The target is a Rap1a immunity protein domain-containing protein from an unclassified Roseobacter.

Target sequence: MRVFIAATICVISYWTPNLTLSDTVMNARTLLDACTRVDIDWVNFCNGFMQAAHDQAVGLGLICVPSGTTRLELVETFDVLASRLIALEPTLGEEAGMDVAIIVLSDAYPCN

Starting nanobody, numbered sequentially like the target: EVQLVESGGGLVQAGGSLRLSCVASGITFSSKLMAWYRQPPGNERDWVATIQGFYPILADSVKGRFTVSRDNAKNTLYLQMNSLEPEDTATYYCWDLSTDIWGQGTLVTVSS

This is the structural model for those sequences.
């Protein structure tokens, strides 16, 4: 397999030369691990991920977050609730991280 | 007292369909996390699906064949099972995350 790292990385994404950019969706266990790290690259990644999960939940009508809630608050909420959920049902750790983020954030911020 | 009661189980031929119901009583029905599990004869309990509000996550083994829904006015969670296979034979249980309460189960038998 010839890897076009120089051309492909400059256009789409920096990645190692094994498969396409991603053959799998980031699972909930990996997302939770990323969101509990303290280095700035993972903090920025997790903030962006939780923003996306929130925006999708809003579009689905599932979530009602109070004005002024921060992305850090969403991350902290995810860390607590996803940890609890995966401890109760470990197989959910293998499900898509976006799906688990949506359900735990929507559970924390319901639309009454 | 919180109770969950499953119904709708029975004997069905392979390729057939069944709809299971889980009626909650003694709790204000909410958009909180609920789940379906199944226990095949002589085996451990397997996770089938989780739902928050109307957002489901299904196990890979049932994706495309089963769907989950709920009717908040009736305090009822549903599992629609289509294209049933003999491997789907199990006692099906519903579970409520917030109370950690299980139903008594309903038996589904899929004959070849």
């Amino acid at each position: 397999m010839r890897v076009f790292i120089a051309a492909t990385i400059c256009v789409i994404s920096y990645w190692t030369p094994n498969l396409t950019l991603s053959d799998t969706v980031m699972n909930a266990r990996t997302l939770l691990d990323a969101c509990t790290r303290v280095d700035i690259d993972w903090v920025n990644f997790c903030n962006g991920f939780m923003q996306a999960a929130h925006d999708q939940a809003v579009g689905l009508g599932l979530i009602c977050v109070p004005s002024g809630t921060t992305r850090l608050e969403l991350v902290e909420t995810f860390d607590v609730l996803a940890s609890r959920l995966i401890a109760l049902e470990p197989t959910l750790g293998e499900e898509a991280g976006m799906d688990v983020a949506i359900i735990v954030l929507s559970d924390a911020y319901p639309c009454n | 007292e919180v109770q969950l009661v499953e119904s709708g189980g029975g004997l069905v031929q392979a390729g057939g369909s069944l709809r299971l119901s889980c009626v909650a009583s003694g709790i204000t029905f909410s958009s909180k996390l609920m789940a379906w599990y199944r226990q095949p004869p002589g085996n451990e309990r397997d996770w089938v699906a989780t739902i928050q509000g109307f957002y489901p996550i299904l196990a890979d083994s049932v994706k495309g064949r089963f769907t989950v829904s709920r009717d908040n006015a009736k305090n009822t969670l549903y599992l629609q099972m289509n294209s049933l296979e003999p491997e789907d034979t199990a006692t099906y249980y519903c579970w409520d995350l917030s109370t950690d309460i299980w139903g008594q189960g309903t038996l589904v038998t899929v004959s070849s």

All structures and effects described here are computed, and none has been confirmed by experiment.

Trial 1 makes two swaps in the binder's CDR2, Q to D at position 52 and F to V at position 54. Q52 rests against target I103, S106 and D107, while F54 grazes target L62. Predicted binding is reduced, and the starting sequence remains the working design. The variant has no reliable placement, though an aspartate near target D107 could plausibly be repelled.

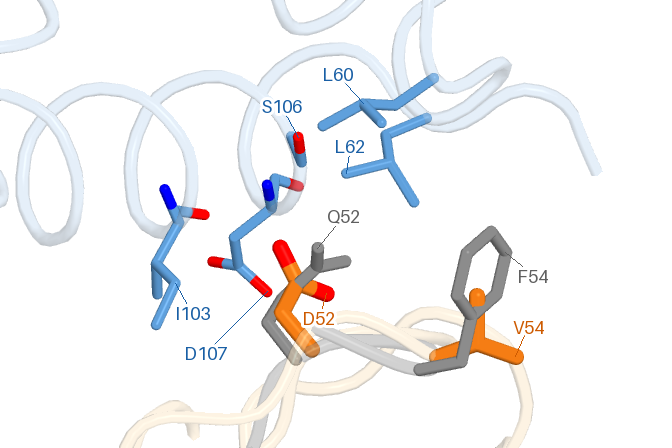
The swaps Q to D at 52 and F to V at 54 are shown with target L62, I103, S106 and D107, with old side chains gray, new ones orange and target residues blue. Only one of the repeated predictions is pictured each time, with dashes for its possible hydrogen bonds; only those that persist from model to model count as bonds in the text.

Trial 2 changes T to S at position 50 (CDR2) and L to N at position 97 (CDR3). T50 lightly touches target L92 and I103, and L97 brushes target R84 and L88. The pair is computed to be unfavorable and is dropped. The binding mode becomes uncertain, perhaps because both swaps remove nonpolar surface near hydrophobic target residues.

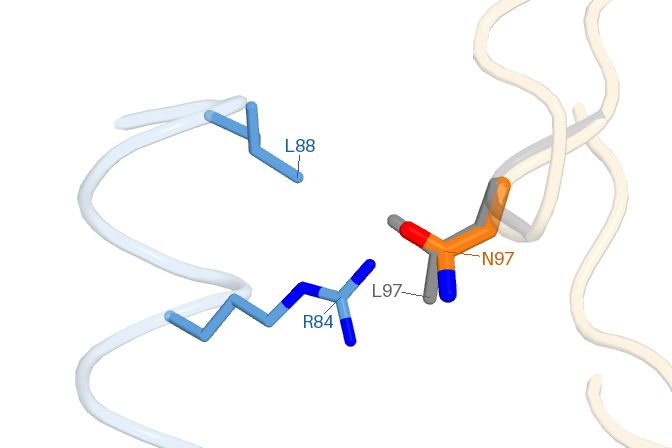
L to N at 97 is overlaid on the earlier pose beside target R84 and L88.

Trial 3 changes K to Y at position 32 (CDR1) and Q to Y at position 52. K32 only just reaches target D107, and Q52 lies against target I103, S106 and D107. The variant is a poorer predicted binder and is set aside. Without a dependable pose, the contacts offer no explanation.

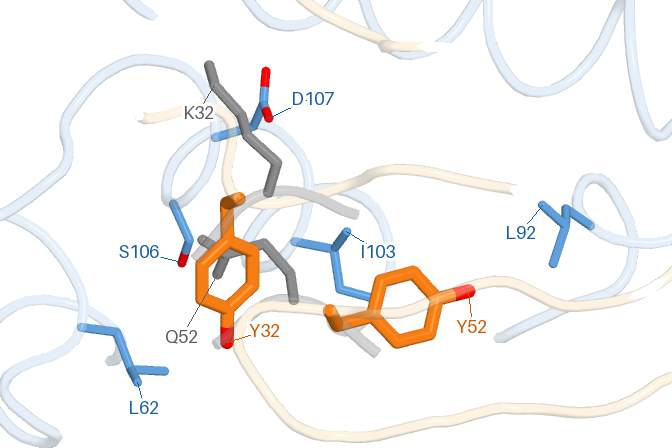
K to Y at 32 and Q to Y at 52 appear with target I103, S106 and D107.

Trial 4 swaps G to N at position 53, a CDR2 site with no consistent target contact. The modelled interface improves, and N53 enters the working design. The asparagine leans on L62 in a target loop, so the benefit probably comes from adding a side chain within reach of the target.

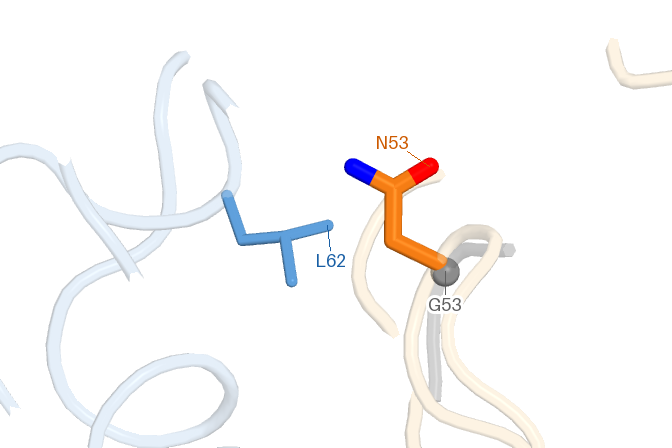
G to N at 53 is shown beside target L62.

Trial 5 swaps Y to L at position 55 in CDR2. Y55 sits among target L60, L62, D99, I102 and I103 and hydrogen-bonds to D99. The result is a large predicted loss, so the tyrosine stays. The variant cannot be placed with confidence, which suggests that this pose depends on the ring's broad surface, its hydroxyl, or both.

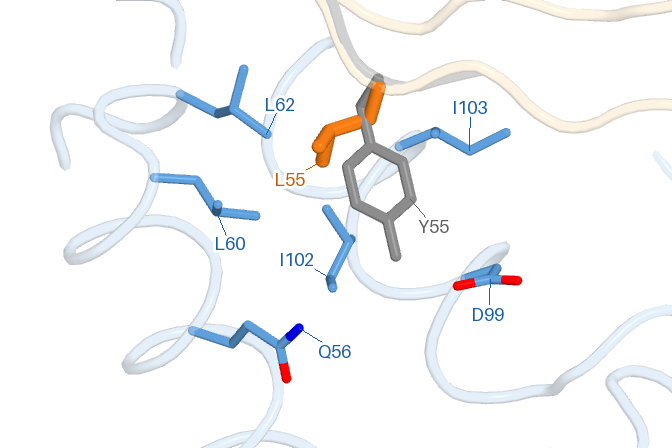
Y to L at 55 is overlaid on the earlier pose among target L60, L62, D99, I102 and I103.

Trial 6 changes Q to S at position 52 and I to R at position 57, both in CDR2. Q52 meets target I103, S106 and D107, and I57 lies against target E95, D99, V100 and I103. Predicted binding is improved, and both swaps are kept. The binder shifts, with S52 making no stable contact while R57 forms salt bridges with target E89 and E95, hydrogen-bonds to T91 and rests on L92. Binder T50 takes over from framework Y37 in hydrogen-bonding to target E89, and Y37 settles against target L88. Pairing a positive charge with the glutamates is a likely benefit, though this trial cannot separate the swaps.

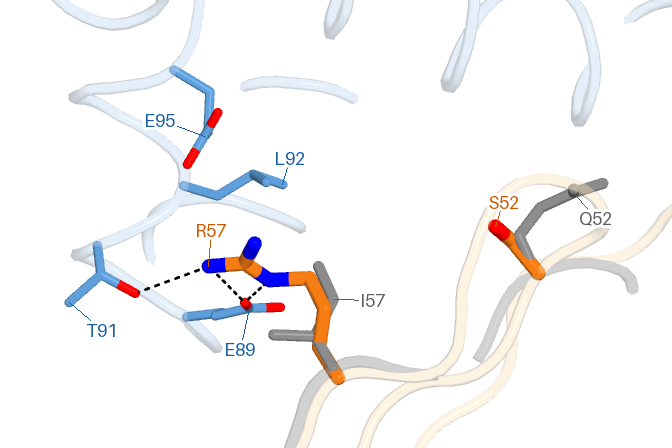
I to R at 57 and Q to S at 52 appear with target E89, T91, L92 and E95, with the old binder overlaid on the new pose.

Trial 7 combines S to R at position 30 (CDR1), F to L at position 54 and P to L at position 56 (CDR2). S30 grazes target N112, F54 now contacts target L62, I102, I103 and S106, and P56 has no regular partner. Together they give a predicted gain and join the working design. L54 keeps the phenylalanine's partners, neither R30 nor L56 engages steadily, and binder Y55 replaces R57 against target L92. These small differences do not explain the gain.

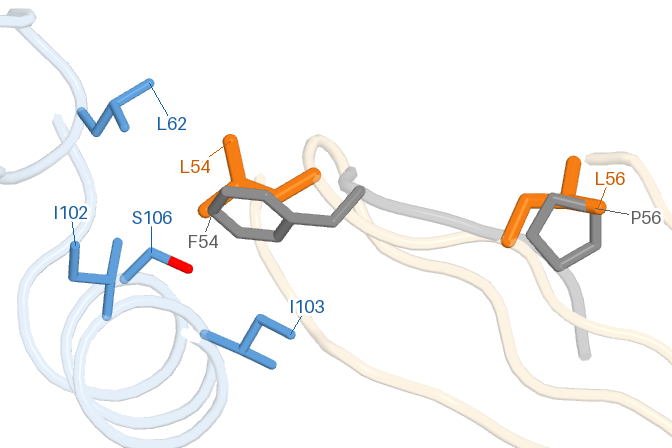
F to L at 54 and P to L at 56 are shown with target L62, I102, I103 and S106.

Trial 8 swaps K to R at position 32, where the lysine hydrogen-bonds to the backbone of target D107. Predicted binding is essentially unchanged, and K32 is retained. The arginine only skims D107, so that hydrogen bond appears to contribute little.

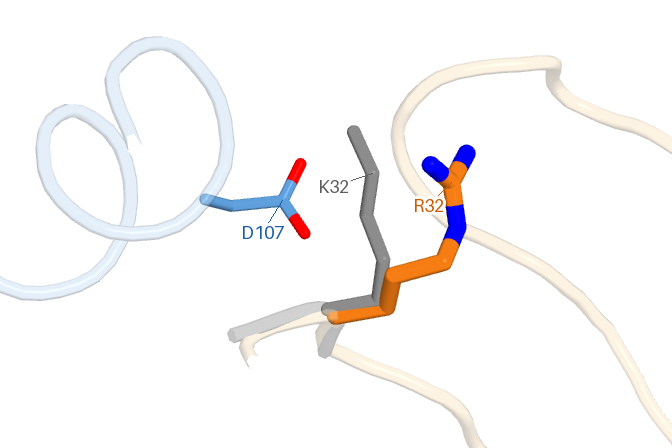
K to R at 32 is shown beside target D107.

Trial 9 changes S to G at position 31 (CDR1) and R to I at position 57. S31 touches target P110, and R57 forms a salt bridge with target E89. The modelled interface deteriorates sharply, and neither swap is kept. G31 lets go of P110, and the binder shifts so that I57 returns to target E95, D99, V100 and I103. Binder L54 also leaves target L62, and L97 leaves target L81. The missing arginine may have anchored the newer pose, although the glycine could share the blame.

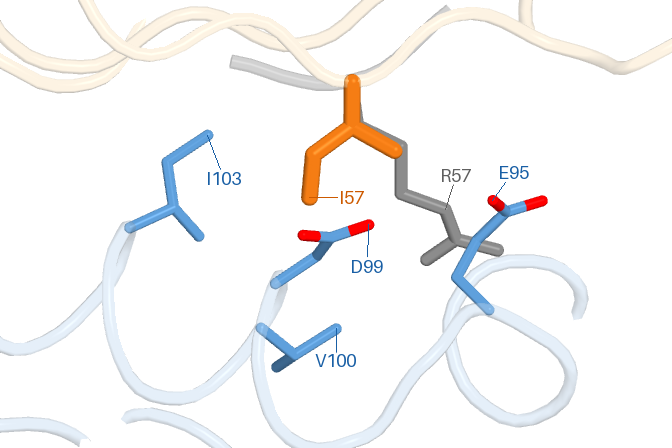
R to I at 57 appears with target E95, D99, V100 and I103, with the old binder overlaid on the new pose.

Trial 10 changes L to P at position 54 and S to W at position 98 (CDR3). L54 contacts target L62, I102, I103 and S106, while the S98 backbone hydrogen-bonds to target R84. This is a poorer predicted binder, and the working design stands. W98 preserves the backbone bond and reaches target L81 and A108, but P54 holds only L62. Uncovering the target's helical I102 and I103 may cost more than the tryptophan adds.

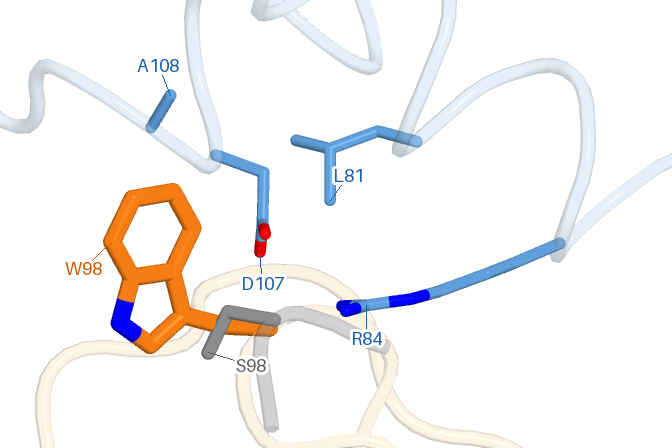
S to W at 98 is shown with target L81, R84, D107 and A108.

Trial 11 changes Y to F at position 55 and T to A at position 99 (CDR3). Y55 lies against target L92 and I103, and T99 has slight contact with target R84. The combination is computed to be unfavorable and is discarded. F55 keeps I103 but cedes L92 to binder R57, A99 still brushes R84, and binder D100 gains a salt bridge with R84. The contacts point to no clear cause.

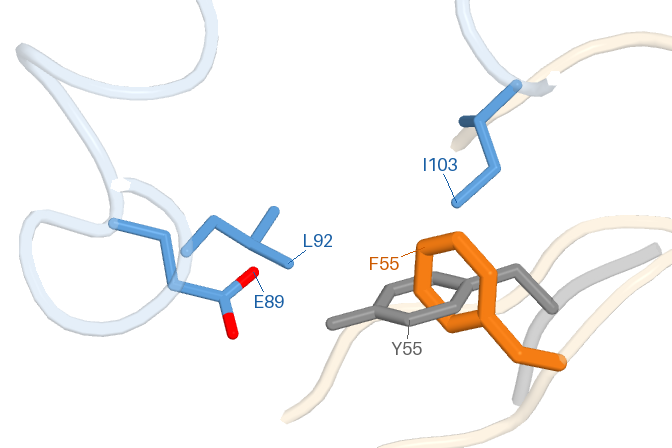
Y to F at 55 is shown with target E89, L92 and I103.

Trial 12 swaps L to W at position 97. L97 nestles among target L81, R84, L85 and D107, with a backbone hydrogen bond to R84. Predicted binding is greatly reduced, so the leucine remains. W97 reaches target V104 but loses R84, as does binder D100. Farther away, binder R57 loses its salt bridge with target E89, and Y37 its hydrogen bond to the target L88 backbone. The indole is probably too bulky to let the binder seat as before.

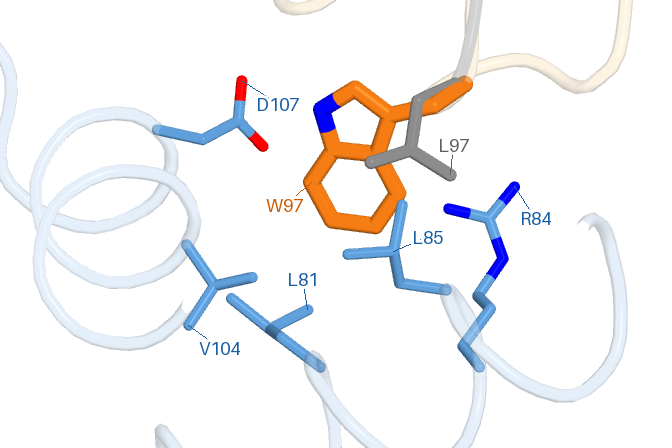
L to W at 97 appears with target L81, R84, L85, V104 and D107, with the old binder overlaid on the new pose.

Trial 13 changes Y to I at position 55 and S to K at position 98. Y55 touches target L92 and I103, and S98 bonds through its backbone to target R84. The pair is computed to be favorable and is carried forward. I55 retains I103, K98 retains the backbone bond, and binder R57 now lies against target E89 and L92. A smaller neighbor may let the arginine settle, or the lysine may suit the nearby acidic D107 of the target. Either way, the ring at 55 seems dispensable in this pose, unlike in the pose of trial 5.

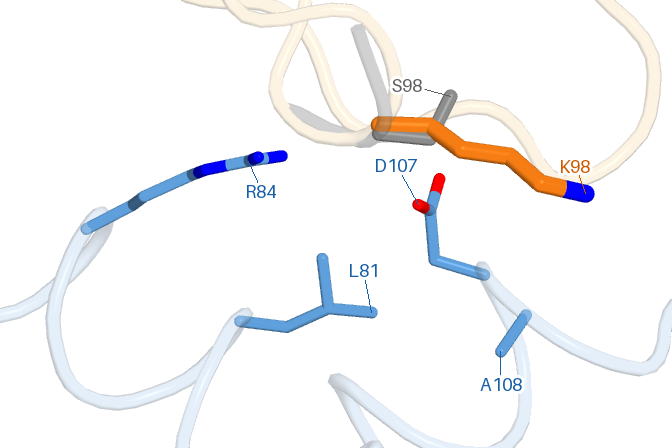
S to K at 98 is shown with target L81, R84, D107 and A108.

Trial 14 changes S to T at position 31 and K to R at position 32. S31 rests on target P110, and K32 is now at the fringe of target D107. The variant is a better predicted binder and becomes the working design. Both new residues keep those contacts, while binder K98 gains target A108 and R57 loses its hydrogen bond to target T91. The threonine methyl may fit the proline ring well. The neutral result for R32 in trial 8 supports this reading, but comes from a different background.

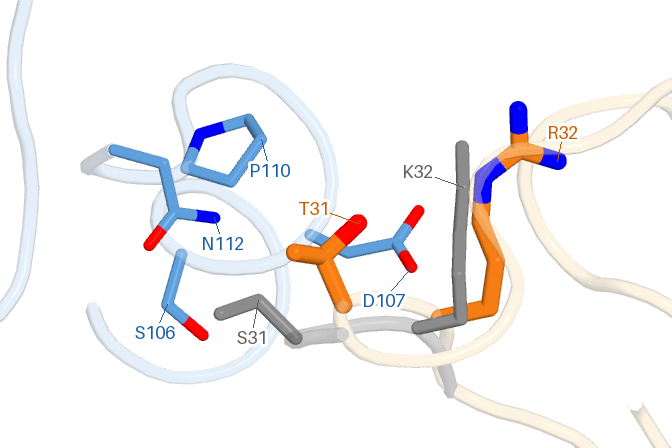
S to T at 31 and K to R at 32 appear with target S106, D107, P110 and N112.

Trial 15 swaps W to N at position 95 in CDR3, where the tryptophan covers R84, L85 and L88 on a target helix. A large predicted loss follows, and W95 is kept. N95 scarcely reaches L88, binder L97 loses target D107, and binder D100 loses its salt bridge with R84. A small polar side chain probably cannot cover this largely hydrophobic surface or support the neighboring CDR3 contacts.

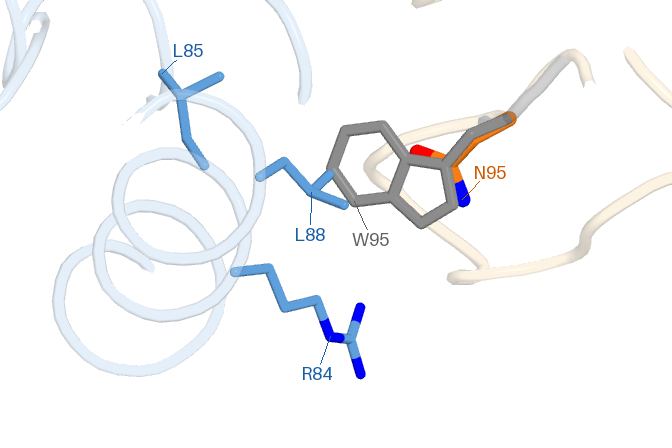
W to N at 95 is shown with target R84, L85 and L88.

Trial 16 swaps R to S at position 57. R57 lies against target E89 and L92 and forms salt bridges with E89 and E95. The swap is computed to be strongly unfavorable and is rejected. S57 and binder framework W47 hydrogen-bond to E89, but the salt bridges and the L92 contact are gone. This single swap indicates that the arginine's charge and reach matter, and that neutral hydrogen bonds are a poor substitute.

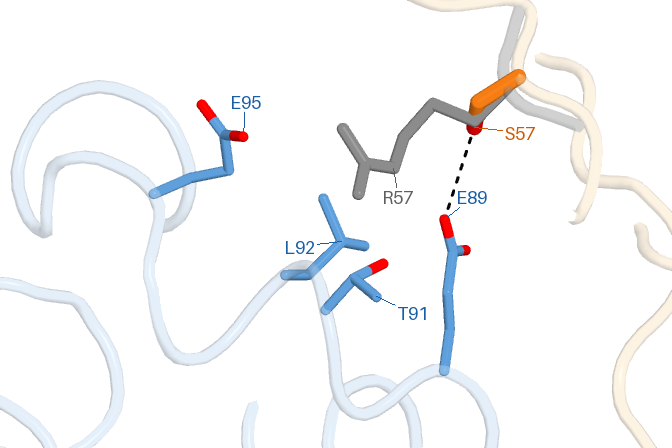
R to S at 57 is shown with target E89, T91, L92 and E95.

Trial 17 changes T to L at position 31 and T to D at position 50. T31 contacts target P110, and T50 hydrogen-bonds to target E89. Predicted binding is much reduced, so both threonines stay. No trustworthy pose emerges. An aspartate facing E89 would probably be repelled, though crowding by the leucine cannot be excluded.

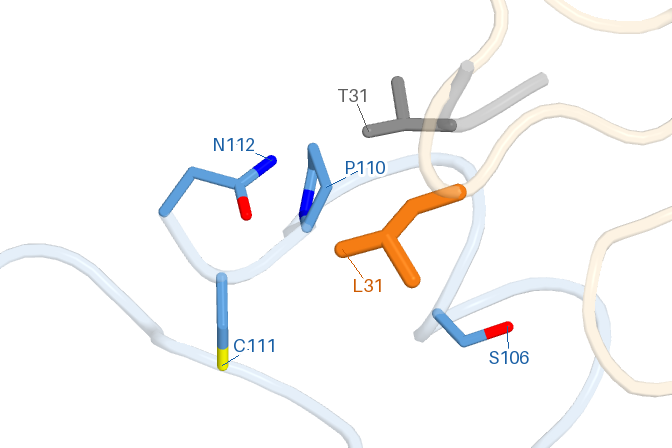
T to L at 31 is overlaid on the earlier pose near target S106, P110, C111 and N112.

Trial 18 combines L to R at position 33 (CDR1), I to L at position 55 and R to L at position 57. L33 lies against target L85 and D107 and bonds to D107 through its backbone, I55 touches target I103, and R57 pairs with target E89 and E95. The modelled interface deteriorates severely, and the swaps are dropped. The binder's placement is uncertain. Losing R57 could suffice, given trial 16, and a charge beside target L85 may add to the cost.

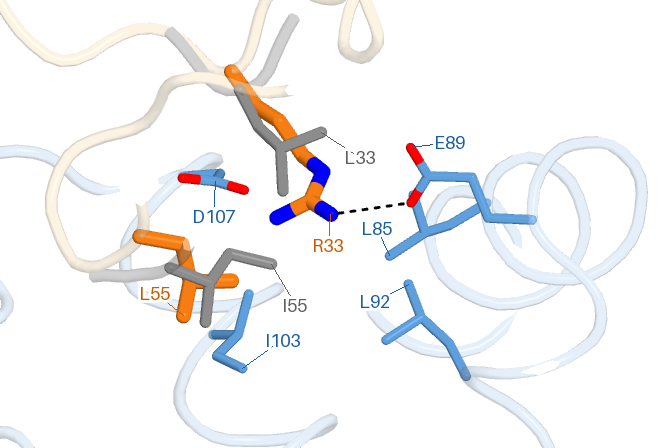
L to R at 33 and I to L at 55 appear with target L85, E89, L92, I103 and D107.

Trial 19 combines L to A at position 54, R to F at position 57 and L to V at position 97. L54 contacts target L62, I102 and I103, R57 pairs with target E89 and E95, and L97 sits among target L81, R84, L85 and D107. The variant is a far poorer predicted binder and is not adopted. It has no well-defined pose, plausibly because it shortens both hydrophobic side chains while removing the charge at 57.

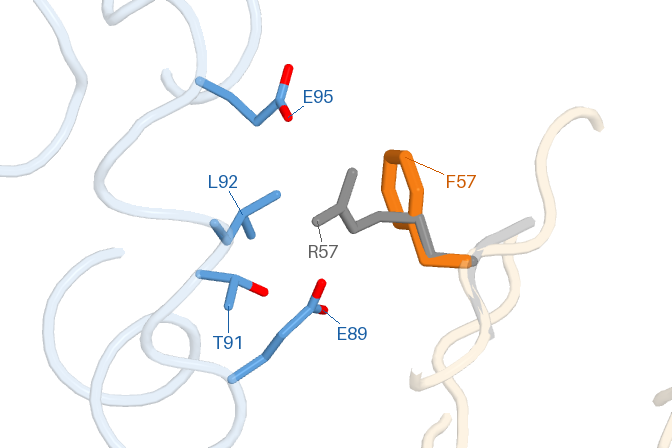
R to F at 57 is overlaid on the earlier pose beside target E89, T91, L92 and E95.

The best design overall is that of trial 14, a far better predicted binder than the start, with a confidently modelled interface. It carries R30, T31, R32, S52, N53, L54, I55, L56, R57 and K98 in place of the original residues.

Final sequence: EVQLVESGGGLVQAGGSLRLSCVASGITFRTRLMAWYRQPPGNERDWVATISNLILRLADSVKGRFTVSRDNAKNTLYLQMNSLEPEDTATYYCWDLKTDIWGQGTLVTVSS

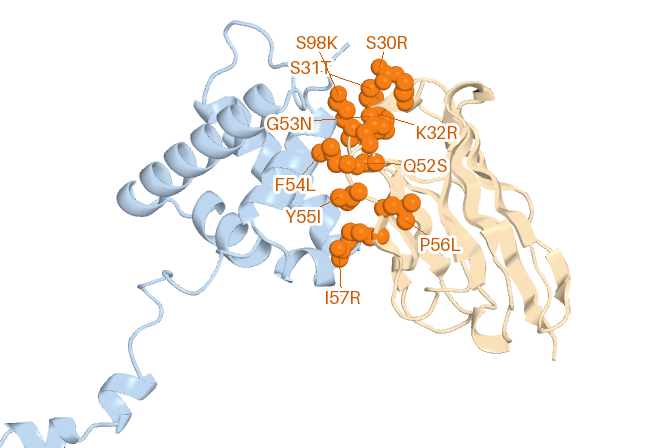
The final complex is shown with the target pale blue, the binder pale orange and side chains that differ from the start as orange spheres.

Against this target, the predictions favor hydrophobic coverage of the helical surface, flanked by complementary charges. Binder position 57 prefers a long, positive arginine for target E89 and E95, with T50 as a neutral hydrogen-bond partner for E89. Along target L81, R84, L85 and L88, position 95 favors a large aromatic side chain and position 97 a medium aliphatic one, supported by binder L33, Y37 and W47. Binder D100 pairs with target R84, which also bonds to the backbone at binder positions 97 and 98. Aliphatic side chains at 54 and 55 suit the patch around target L62, I102 and I103, and a small threonine at 31 suits target P110.

The clearest things the predictions disfavor are loss of the arginine at 57, a small polar residue at 95 and tryptophan at 97. Acidic residues at 50 or 52 and shorter side chains at 54 also accompany predicted losses, though only alongside other swaps. Preferences at 55 appear to depend on the pose, so a swap there is best judged again whenever the binder shifts.